User: A lysine on a strand of the target, flanked by an isoleucine and a glycine, offers both a positive charge and a long hydrocarbon stem. How does a minibinder approach it? The target is UPF0235 protein A3B68_05235, from unclassified Candidatus Melainabacteria.

Target sequence: MNKLNWFTENKNQILLNIYVIPRSSRTEIVGIHDNHLKIKLKSPPVDNEANEELIRFISKKLNVPKSNIEIIKGNNQKRKTISIAGCEYKMIKGLIS

Starting binder: SAAREAWKARARRILERLRERRLERDSRARFRMQILEVLLEDEEEEEDEEEEARIRRIAERNFGELRRILAQQ

A model of the two together, with the target as the first chain:
């Protein structure tokens, strides 16, 4: 996959390139840097709690079920790629506004 | 490992076949091809055995779906 963009869209399915900043005071989207969506998480790094926090956050922001969200790469890394079903670009455009 | 190299080689072959048949524009095929492309990317950091197995299972799930699409006309 070409990493020149923070997302890839195909119909109502999305891949997101995410960079996690752990141990933050609040869970929030920082912005786009180096073709990744940077997200602050409260949880410590590289554990299942951080991944669960990330999935809950994205699920809530996009109003999609958690079961539609999967970390396909980077489960134990700060750089992650997630897949989201039932999601179009117009929905993720709001993540950065 | 030998198992990791085997699934990656299989993934590359199915991607080549899909491109040869010009199926990269088929919405069902395209998304799964994009997932395989992500999984084939090399990481600077080594993944542990559990993570490699998880990635392999995701790849094999998508490989099965793409083979089914290839069998159709």
């Amino acid at each position: 996959m070409n990493k020149l963009n923070w997302f890839t869209e195909n119909k109502n399915q999305i891949l997101l390139n995410i960079y996690v900043i752990p141990r933050s005071s609040r869970t929030e989207i920082v912005g786009i840097h180096d073709n990744h969506l940077k997200i602050k998480l409260k949880s410590p790094p590289v554990d299942n709690e951080a991944n669960e926090e990330l999935i809950r956050f994205i699920s809530k922001k996009l109003n999609v079920p958690k079961s539609n969200i999967e970390i396909i790469k980077g489960n134990n890394q700060k750089r992650k790629t997630i897949s989201i079903a039932g999601c179009e670009y117009k929905m993720i455009k709001g993540l950065i506004s | 490992s030998a198992a990791r190299e085997a699934w990656k080689a299989r993934a590359r072959r199915i991607l080549e076949r899909l491109r040869e048949r010009r199926l990269e524009r088929d919405s069902r095929a395209r998304f799964r091809m994009q997932i395989l492309e992500v999984l084939l990317e090399d990481e600077e950091e080594e993944e542990d055995e559990e993570e490699e197995a998880r990635i392999r299972r995701i790849a094999e799930r998508n490989f099965g779906e793409l083979r089914r699409i290839l069998a159709q006309q």

Model: That lysine is target K73. The binder's helix 2 lies across target N10, L15 and I72, an acidic loop meets target K73 and Q77, and helix 3 reaches target E70 and N75. All structures and outcomes here are computed, not measured.

User: Candidate 1 mutates the binder with F31L, I35V, E41D and E47Q. How does it fare?

Model: Predicted binding is sharply reduced. In helix 2, L31 keeps target Q13 and L15 but loses the ring's contacts with N10 and I14, though V35 adds target L15. The shorter loop residue D41 loses a salt bridge to target K3. The start remains the running best.

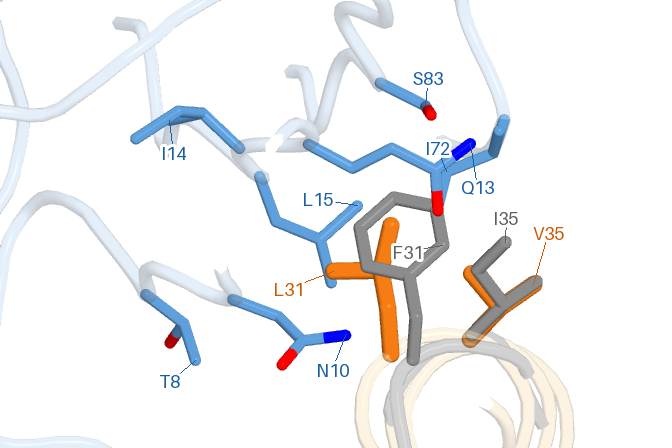
F31L and I35V near target Q13, L15 and I72, with old side chains gray, new ones orange and target residues blue. Here and below, any dashes link polar atoms that lie close in one sampled model; the text counts only contacts that most of the models share.

User: Candidate 2 has R30L, I35R, E37D and I58F.

Model: The set is computed to be very unfavorable, with no reliable placement on the target. Binder I35 and I58 both rest against target I72, so adding charge and bulk there may disrupt a hydrophobic patch.

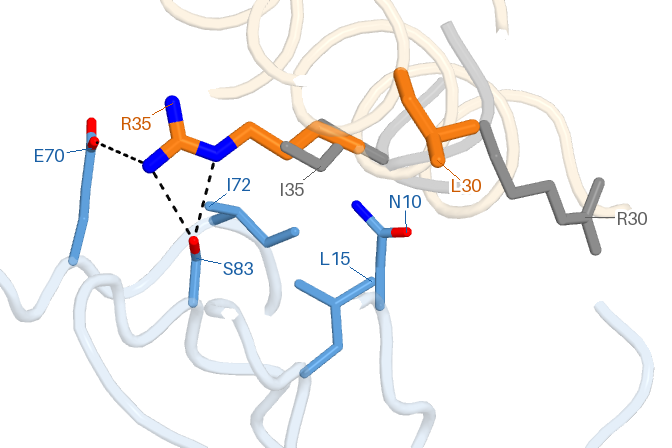
I35R and R30L near target N10, L15 and I72.

User: What about F31S, E45Q and R54I in candidate 3?

Model: Predicted binding is greatly reduced, and the binding mode is uncertain. Serine lacks the ring that covers target L15, and isoleucine cannot replace the side-chain hydrogen bond from binder R54 to the target I71 backbone.

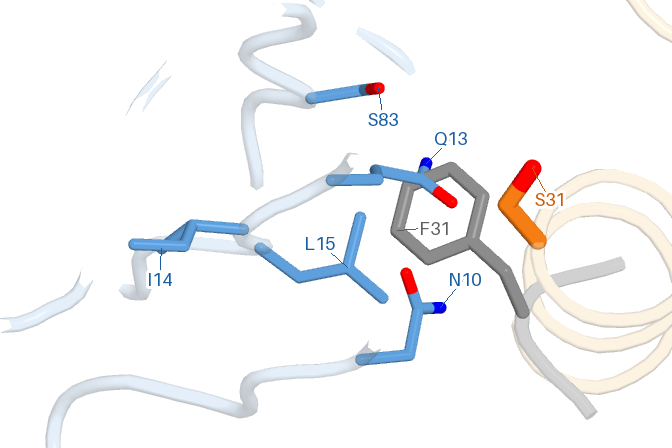
F31S near target N10, Q13 and L15.

User: Candidate 4 brings Q34T, E45F and R54Y.

Model: Predicted binding is improved, making this the running best. In helix 2, T34 hydrogen bonds to target N10 and sits against Q13 and L15, which the glutamine hardly engages. Loop residue F45 trades target Q77 for K73. In helix 3, Y54 keeps the bond to the target I71 backbone and adds packing against I71 and I72. Binder F31 also gains target A85 and a backbone hydrogen bond with Q13. Rings plausibly suit these nonpolar surfaces, but the mutations share the credit.

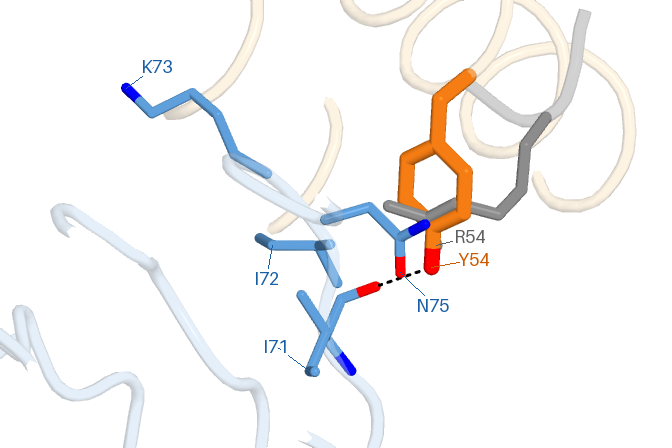
R54Y near target I71, I72 and N75.

User: Candidate 5 adds T34N, V38Y, Y54L and R61Y to that design.

Model: This is computed to be strongly unfavorable, and no dependable complex emerges. Leucine cannot make binder Y54's hydrogen bond, tyrosine cannot form binder R61's salt bridge to target E70, and Y38 may be too large beside target L15.

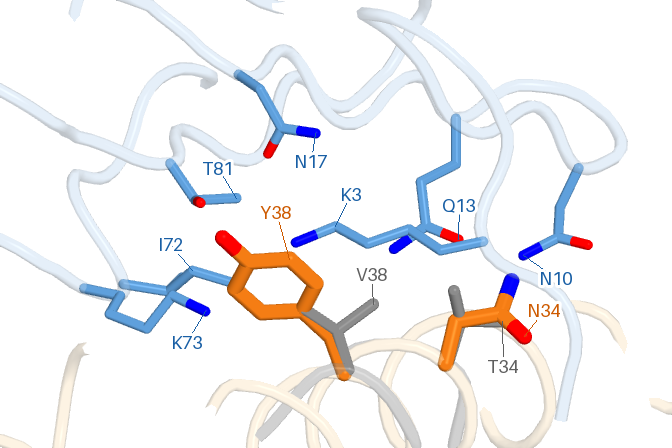
T34N and V38Y, overlaid on the earlier pose, near target N10, Q13 and I72.

User: And candidate 6, with F31N, E37A, D42Y and Y54V?

Model: Predicted binding is heavily reduced, leaving the pose unresolved. The binder gives up rings that cover target Q13 and I72, along with the acid at position 42 that pairs with target K73. Any of these could matter.

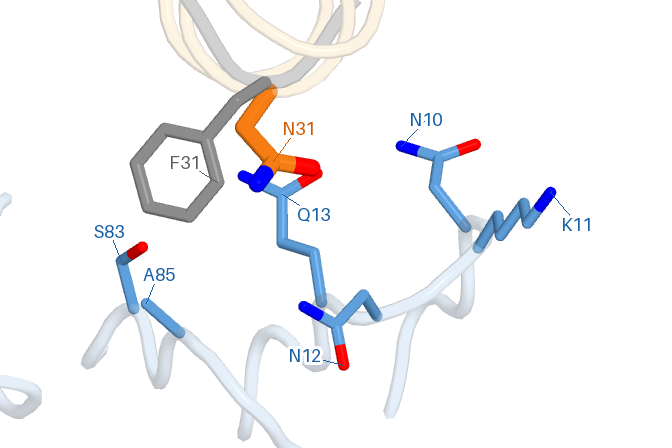
F31N, overlaid on the earlier pose, near target Q13 and A85.

User: Candidate 7 carries I35H, V38N, E41Y and R61S.

Model: These are computed to be highly unfavorable, without a trustworthy pose. Polar groups replace the binder's hydrophobic contacts with target I72 and L15, probably a poor match, and serine removes the charge facing target E70.

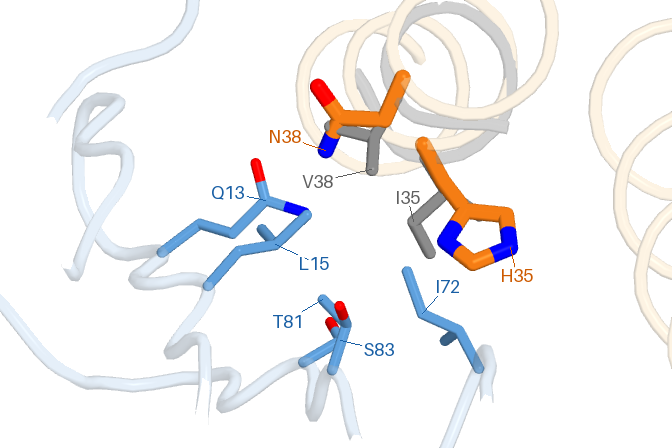
I35H and V38N, overlaid on the earlier pose, near target L15 and I72.

User: How do K8R, R32A, E43D and E47Q do in candidate 8?

Model: The combination is computed to be favorable and becomes the running best. Loop residue D43 takes over the salt bridge to target K73 from binder D42. Binder V38 gains target I72 and a backbone hydrogen bond with K73, while binder F45 gains target G74. The shorter acid may help seat the loop, though the other mutations, which make no lasting contact, could act indirectly.

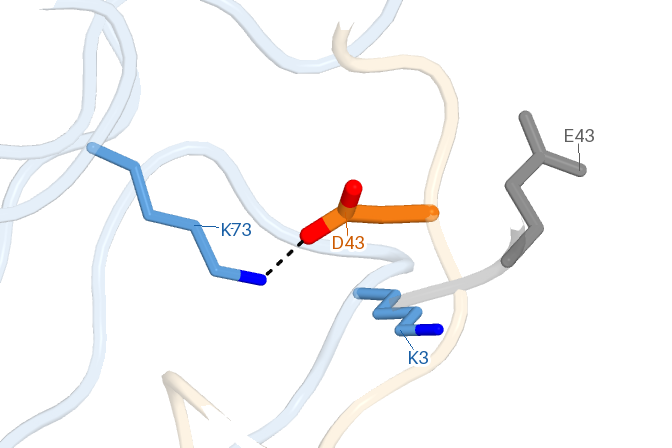
E43D near target K3 and K73.

User: Candidate 9 is E41R, E46N and I55D.

Model: Predicted binding is reduced by a wide margin. Binder R41 moves from target M1 to L4 and the K73 site, N46 loses a backbone hydrogen bond with target Q77, and D55 no longer packs against target K73. Binder T34's bond to target N10 also goes, suggesting that the disturbance spreads along helix 2.

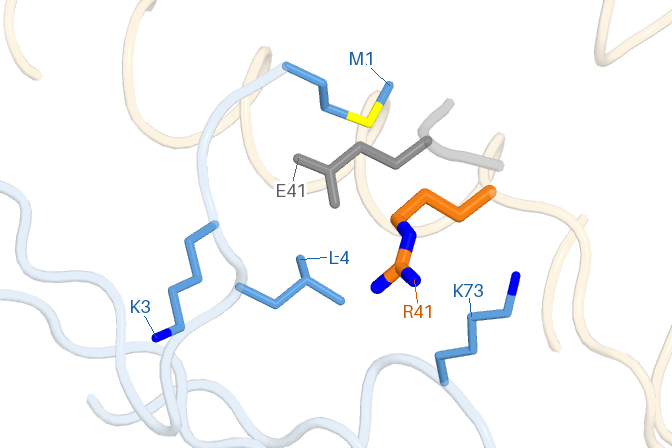
E41R near target M1, L4 and K73.

User: Candidate 10 combines E44D, F45E, Y54R and F63M.

Model: It is computed to be very unfavorable, and the binder shifts. Binder F45 spreads over target K73, G74, Q77, R79 and K80, whereas glutamate only grazes Q77. Binder R54 keeps the hydrogen bond to target I71 but loses packing on I71 and I72. Opposite charge seems a poor substitute for a ring over those basic residues.

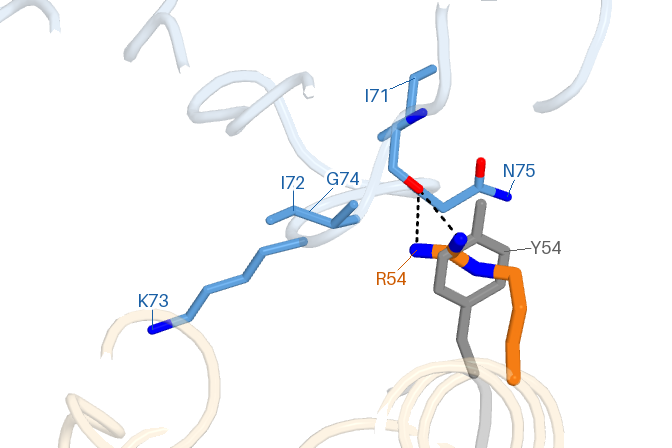
Y54R near target I71, I72 and N75.

User: What happens with F45L, E50D and E51Q, candidate 11?

Model: Predicted binding is much reduced, with no credible docking arrangement. Leucine may be too small to span the patch around target K73. In helix 3, Q51 also changes the acid that accepts hydrogen bonds from the target G74 and N75 backbone.

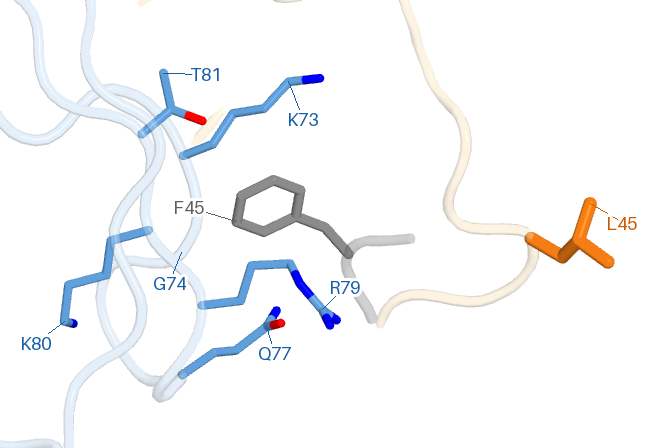
F45L, overlaid on the earlier pose, near target K73, G74 and R79.

User: Candidate 12 has F31W, E46P, E51L and R61W.

Model: The mutations are computed to be strongly unfavorable, and placement is doubtful. Binder L51 and W61 cannot reproduce the polar links to target G74, N75 and E70, while proline may distort the loop beside target Q77.

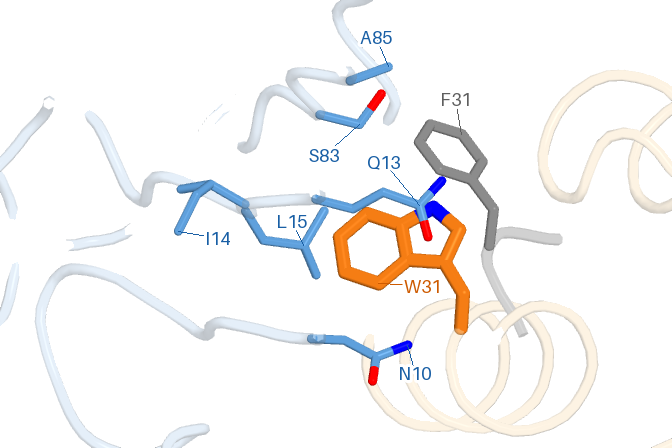
F31W near target Q13 and A85.

User: Candidate 13 takes F31R, T34L, F45E and Y54R.

Model: A large reduction in binding is predicted. Binder R31 keeps target Q13 but loses A85, and L34 has no hydroxyl for target N10. Binder E45 and R54 again shed the packing their rings provide around target K73 and I72.

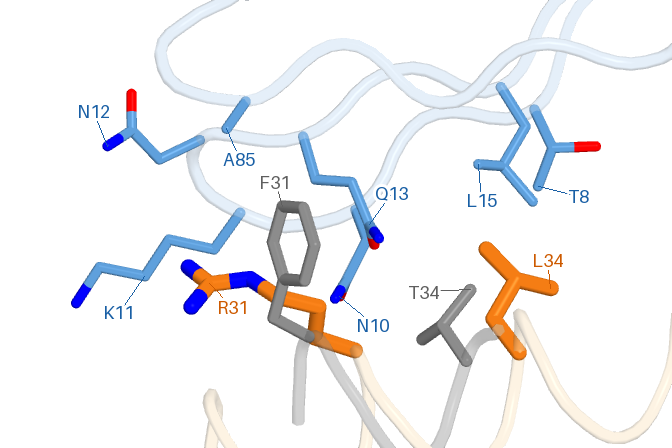
T34L and F31R near target N10, Q13 and L15.

User: And F31W, I35H, F45Y and I58Y in candidate 14?

Model: Predicted binding is greatly reduced. Binder Y45 keeps most of its packing and hydrogen bonds to target T81, and Y58 bonds to target E70. However, binder H35 leaves target I72 for S83, and W31 loses target A85 and the Q13 backbone bond. The larger rings may unsettle helix 2, but the contacts single out no cause.

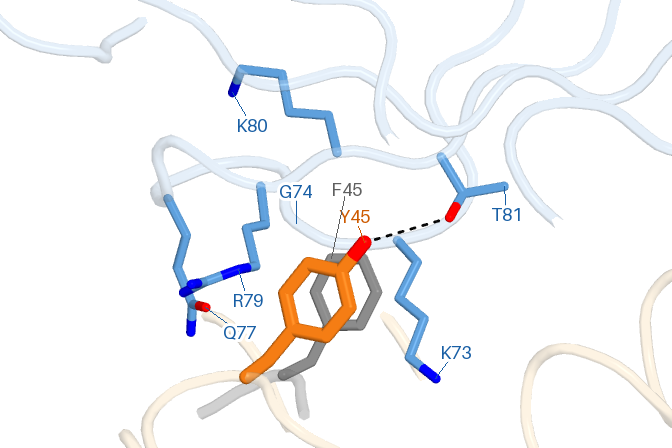
F45Y near target K73, R79 and T81.

User: Candidate 15 uses F31V, T34H and E41Q.

Model: This set is computed to be unfavorable. Binder H34 hydrogen bonds to target T8 and Q13 instead of N10, and V31 loses target A85. Binder V38's backbone bond and D43's salt bridge to target K73 both disappear, which may outweigh the histidine's new contacts.

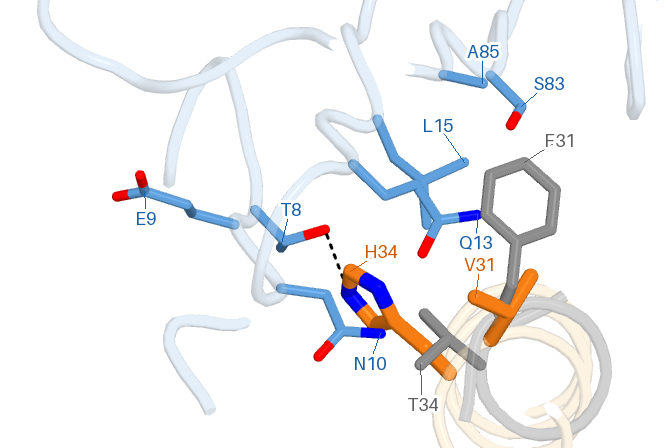
T34H and F31V near target T8, N10 and Q13.

User: Candidate 16 introduces R30L, E44D, I55V and F63L.

Model: Predicted binding is improved, and this becomes the running best. In helix 2, L30 settles against target N10, which the arginine only brushes, and loop residue D44 forms a salt bridge with target R79. These gains may offset lost packing on target L15, I72 and K73; binder L63 makes no stable contact. R30L and E44D each also appear in an unfavorable candidate, so neither guarantees a gain.

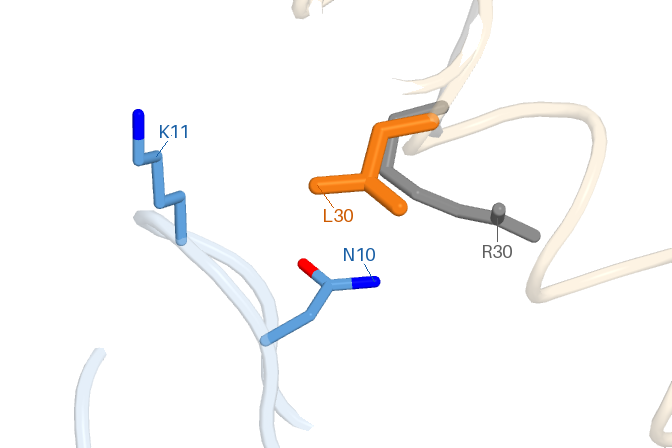
R30L near target N10 and K11.

User: Candidate 17 follows with L30N, I35L, F45L and V55W.

Model: It is computed to be highly unfavorable, and no convincing pose forms. The binder again loses its ring over target K73, and tryptophan may crowd helix 3 near target I72.

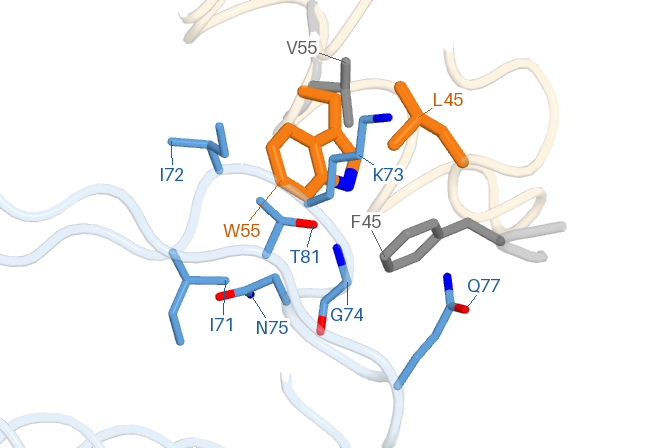
F45L and V55W, overlaid on the earlier pose, near target I72, K73 and G74.

User: What of candidate 18, with F31Y, E41M, D43N and Y54F?

Model: Predicted binding is essentially unchanged, so the running best stays. Binder Y31 keeps its contacts and adds a hydrogen bond to target S83. Binder F54 keeps its packing without the bond to target I71, hinting that the ring matters more than the hydroxyl. Binder N43 loses the salt bridge to target K73, but binder D42 picks it up.

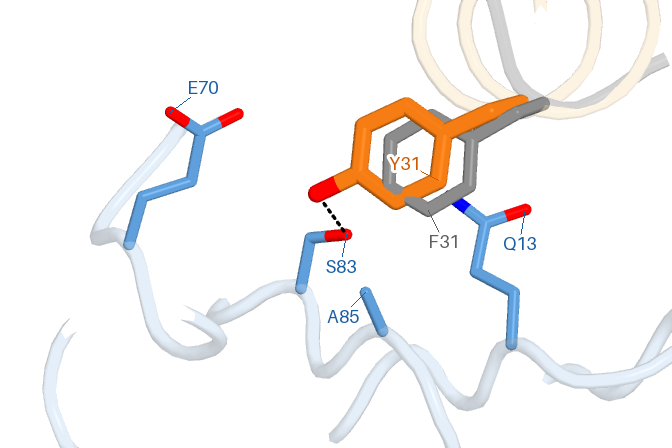
F31Y near target Q13, S83 and A85.

User: Candidate 19 has F31R, I35T, F45E and E50A.

Model: Predicted binding is reduced. Binder E45 makes no lasting contact, R31 loses target A85, and A50 drops a hydrogen bond to target N76. Binder D42 replaces D43 at target K73, but binder D44's salt bridge to target R79 is lost, suggesting a displaced loop.

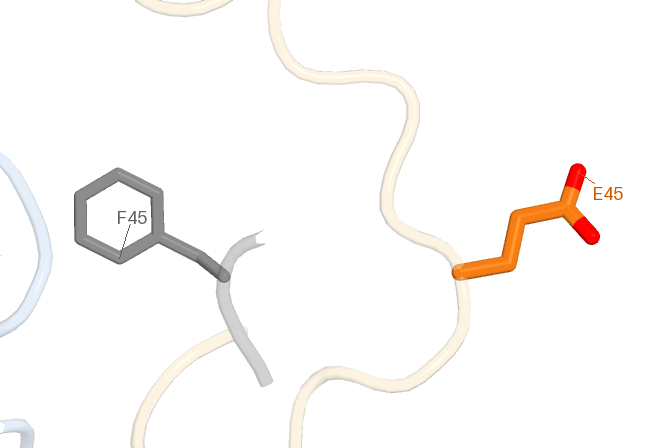
F45E, with the old binder laid onto the new pose and no target residue close enough to be drawn.

User: Which design comes out best overall?

Model: Candidate 16, which also carries the mutations of candidates 4 and 8. Its predicted binding is greatly improved over the start, and its interface is modelled with confidence.

Final binder: SAAREAWRARARRILERLRERRLERDSRALFAMTILEVLLEDDDFEQDEEEEAYVRRIAERNLGELRRILAQQ

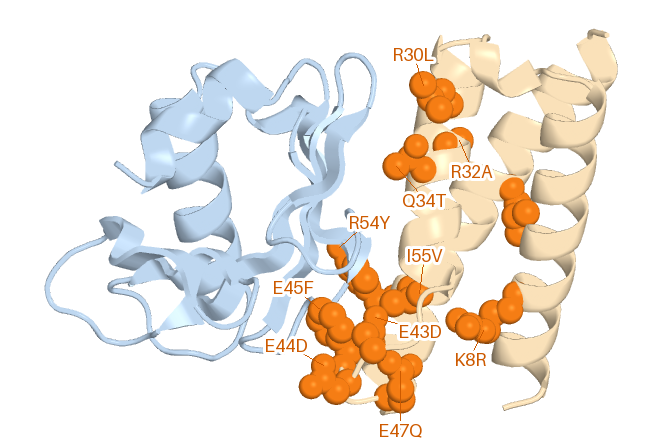
The final complex, with the target pale blue, the binder pale orange and side chains that differ from the start as orange spheres.

User: So what does this target want from a binder?

Model: The predictions favor aromatic rings at binder positions 31, 45 and 54: phenylalanine or tyrosine against target Q13 and A85, phenylalanine over target K73, G74, R79 and K80, and tyrosine or phenylalanine against target I71, I72 and N75. Around them, they favor aliphatic binder residues L30, V38, L39 and I58 on target N10, L15, K73 and I72, with binder T34 hydrogen bonding to target N10.

For charge, they favor binder aspartates at 42 or 43 for target K73 and at 44 for target R79, plus binder R61 opposite target E70. Binder E50 and E51 supply hydrogen bonds to the target's G74 to N76 loop.

They disfavor sets that replace the rings with smaller or charged side chains, put polar or bulky groups at binder 35 and 38, or strip the polar links of helix 3. Since every candidate changes several residues at once, these preferences are inferences from combinations.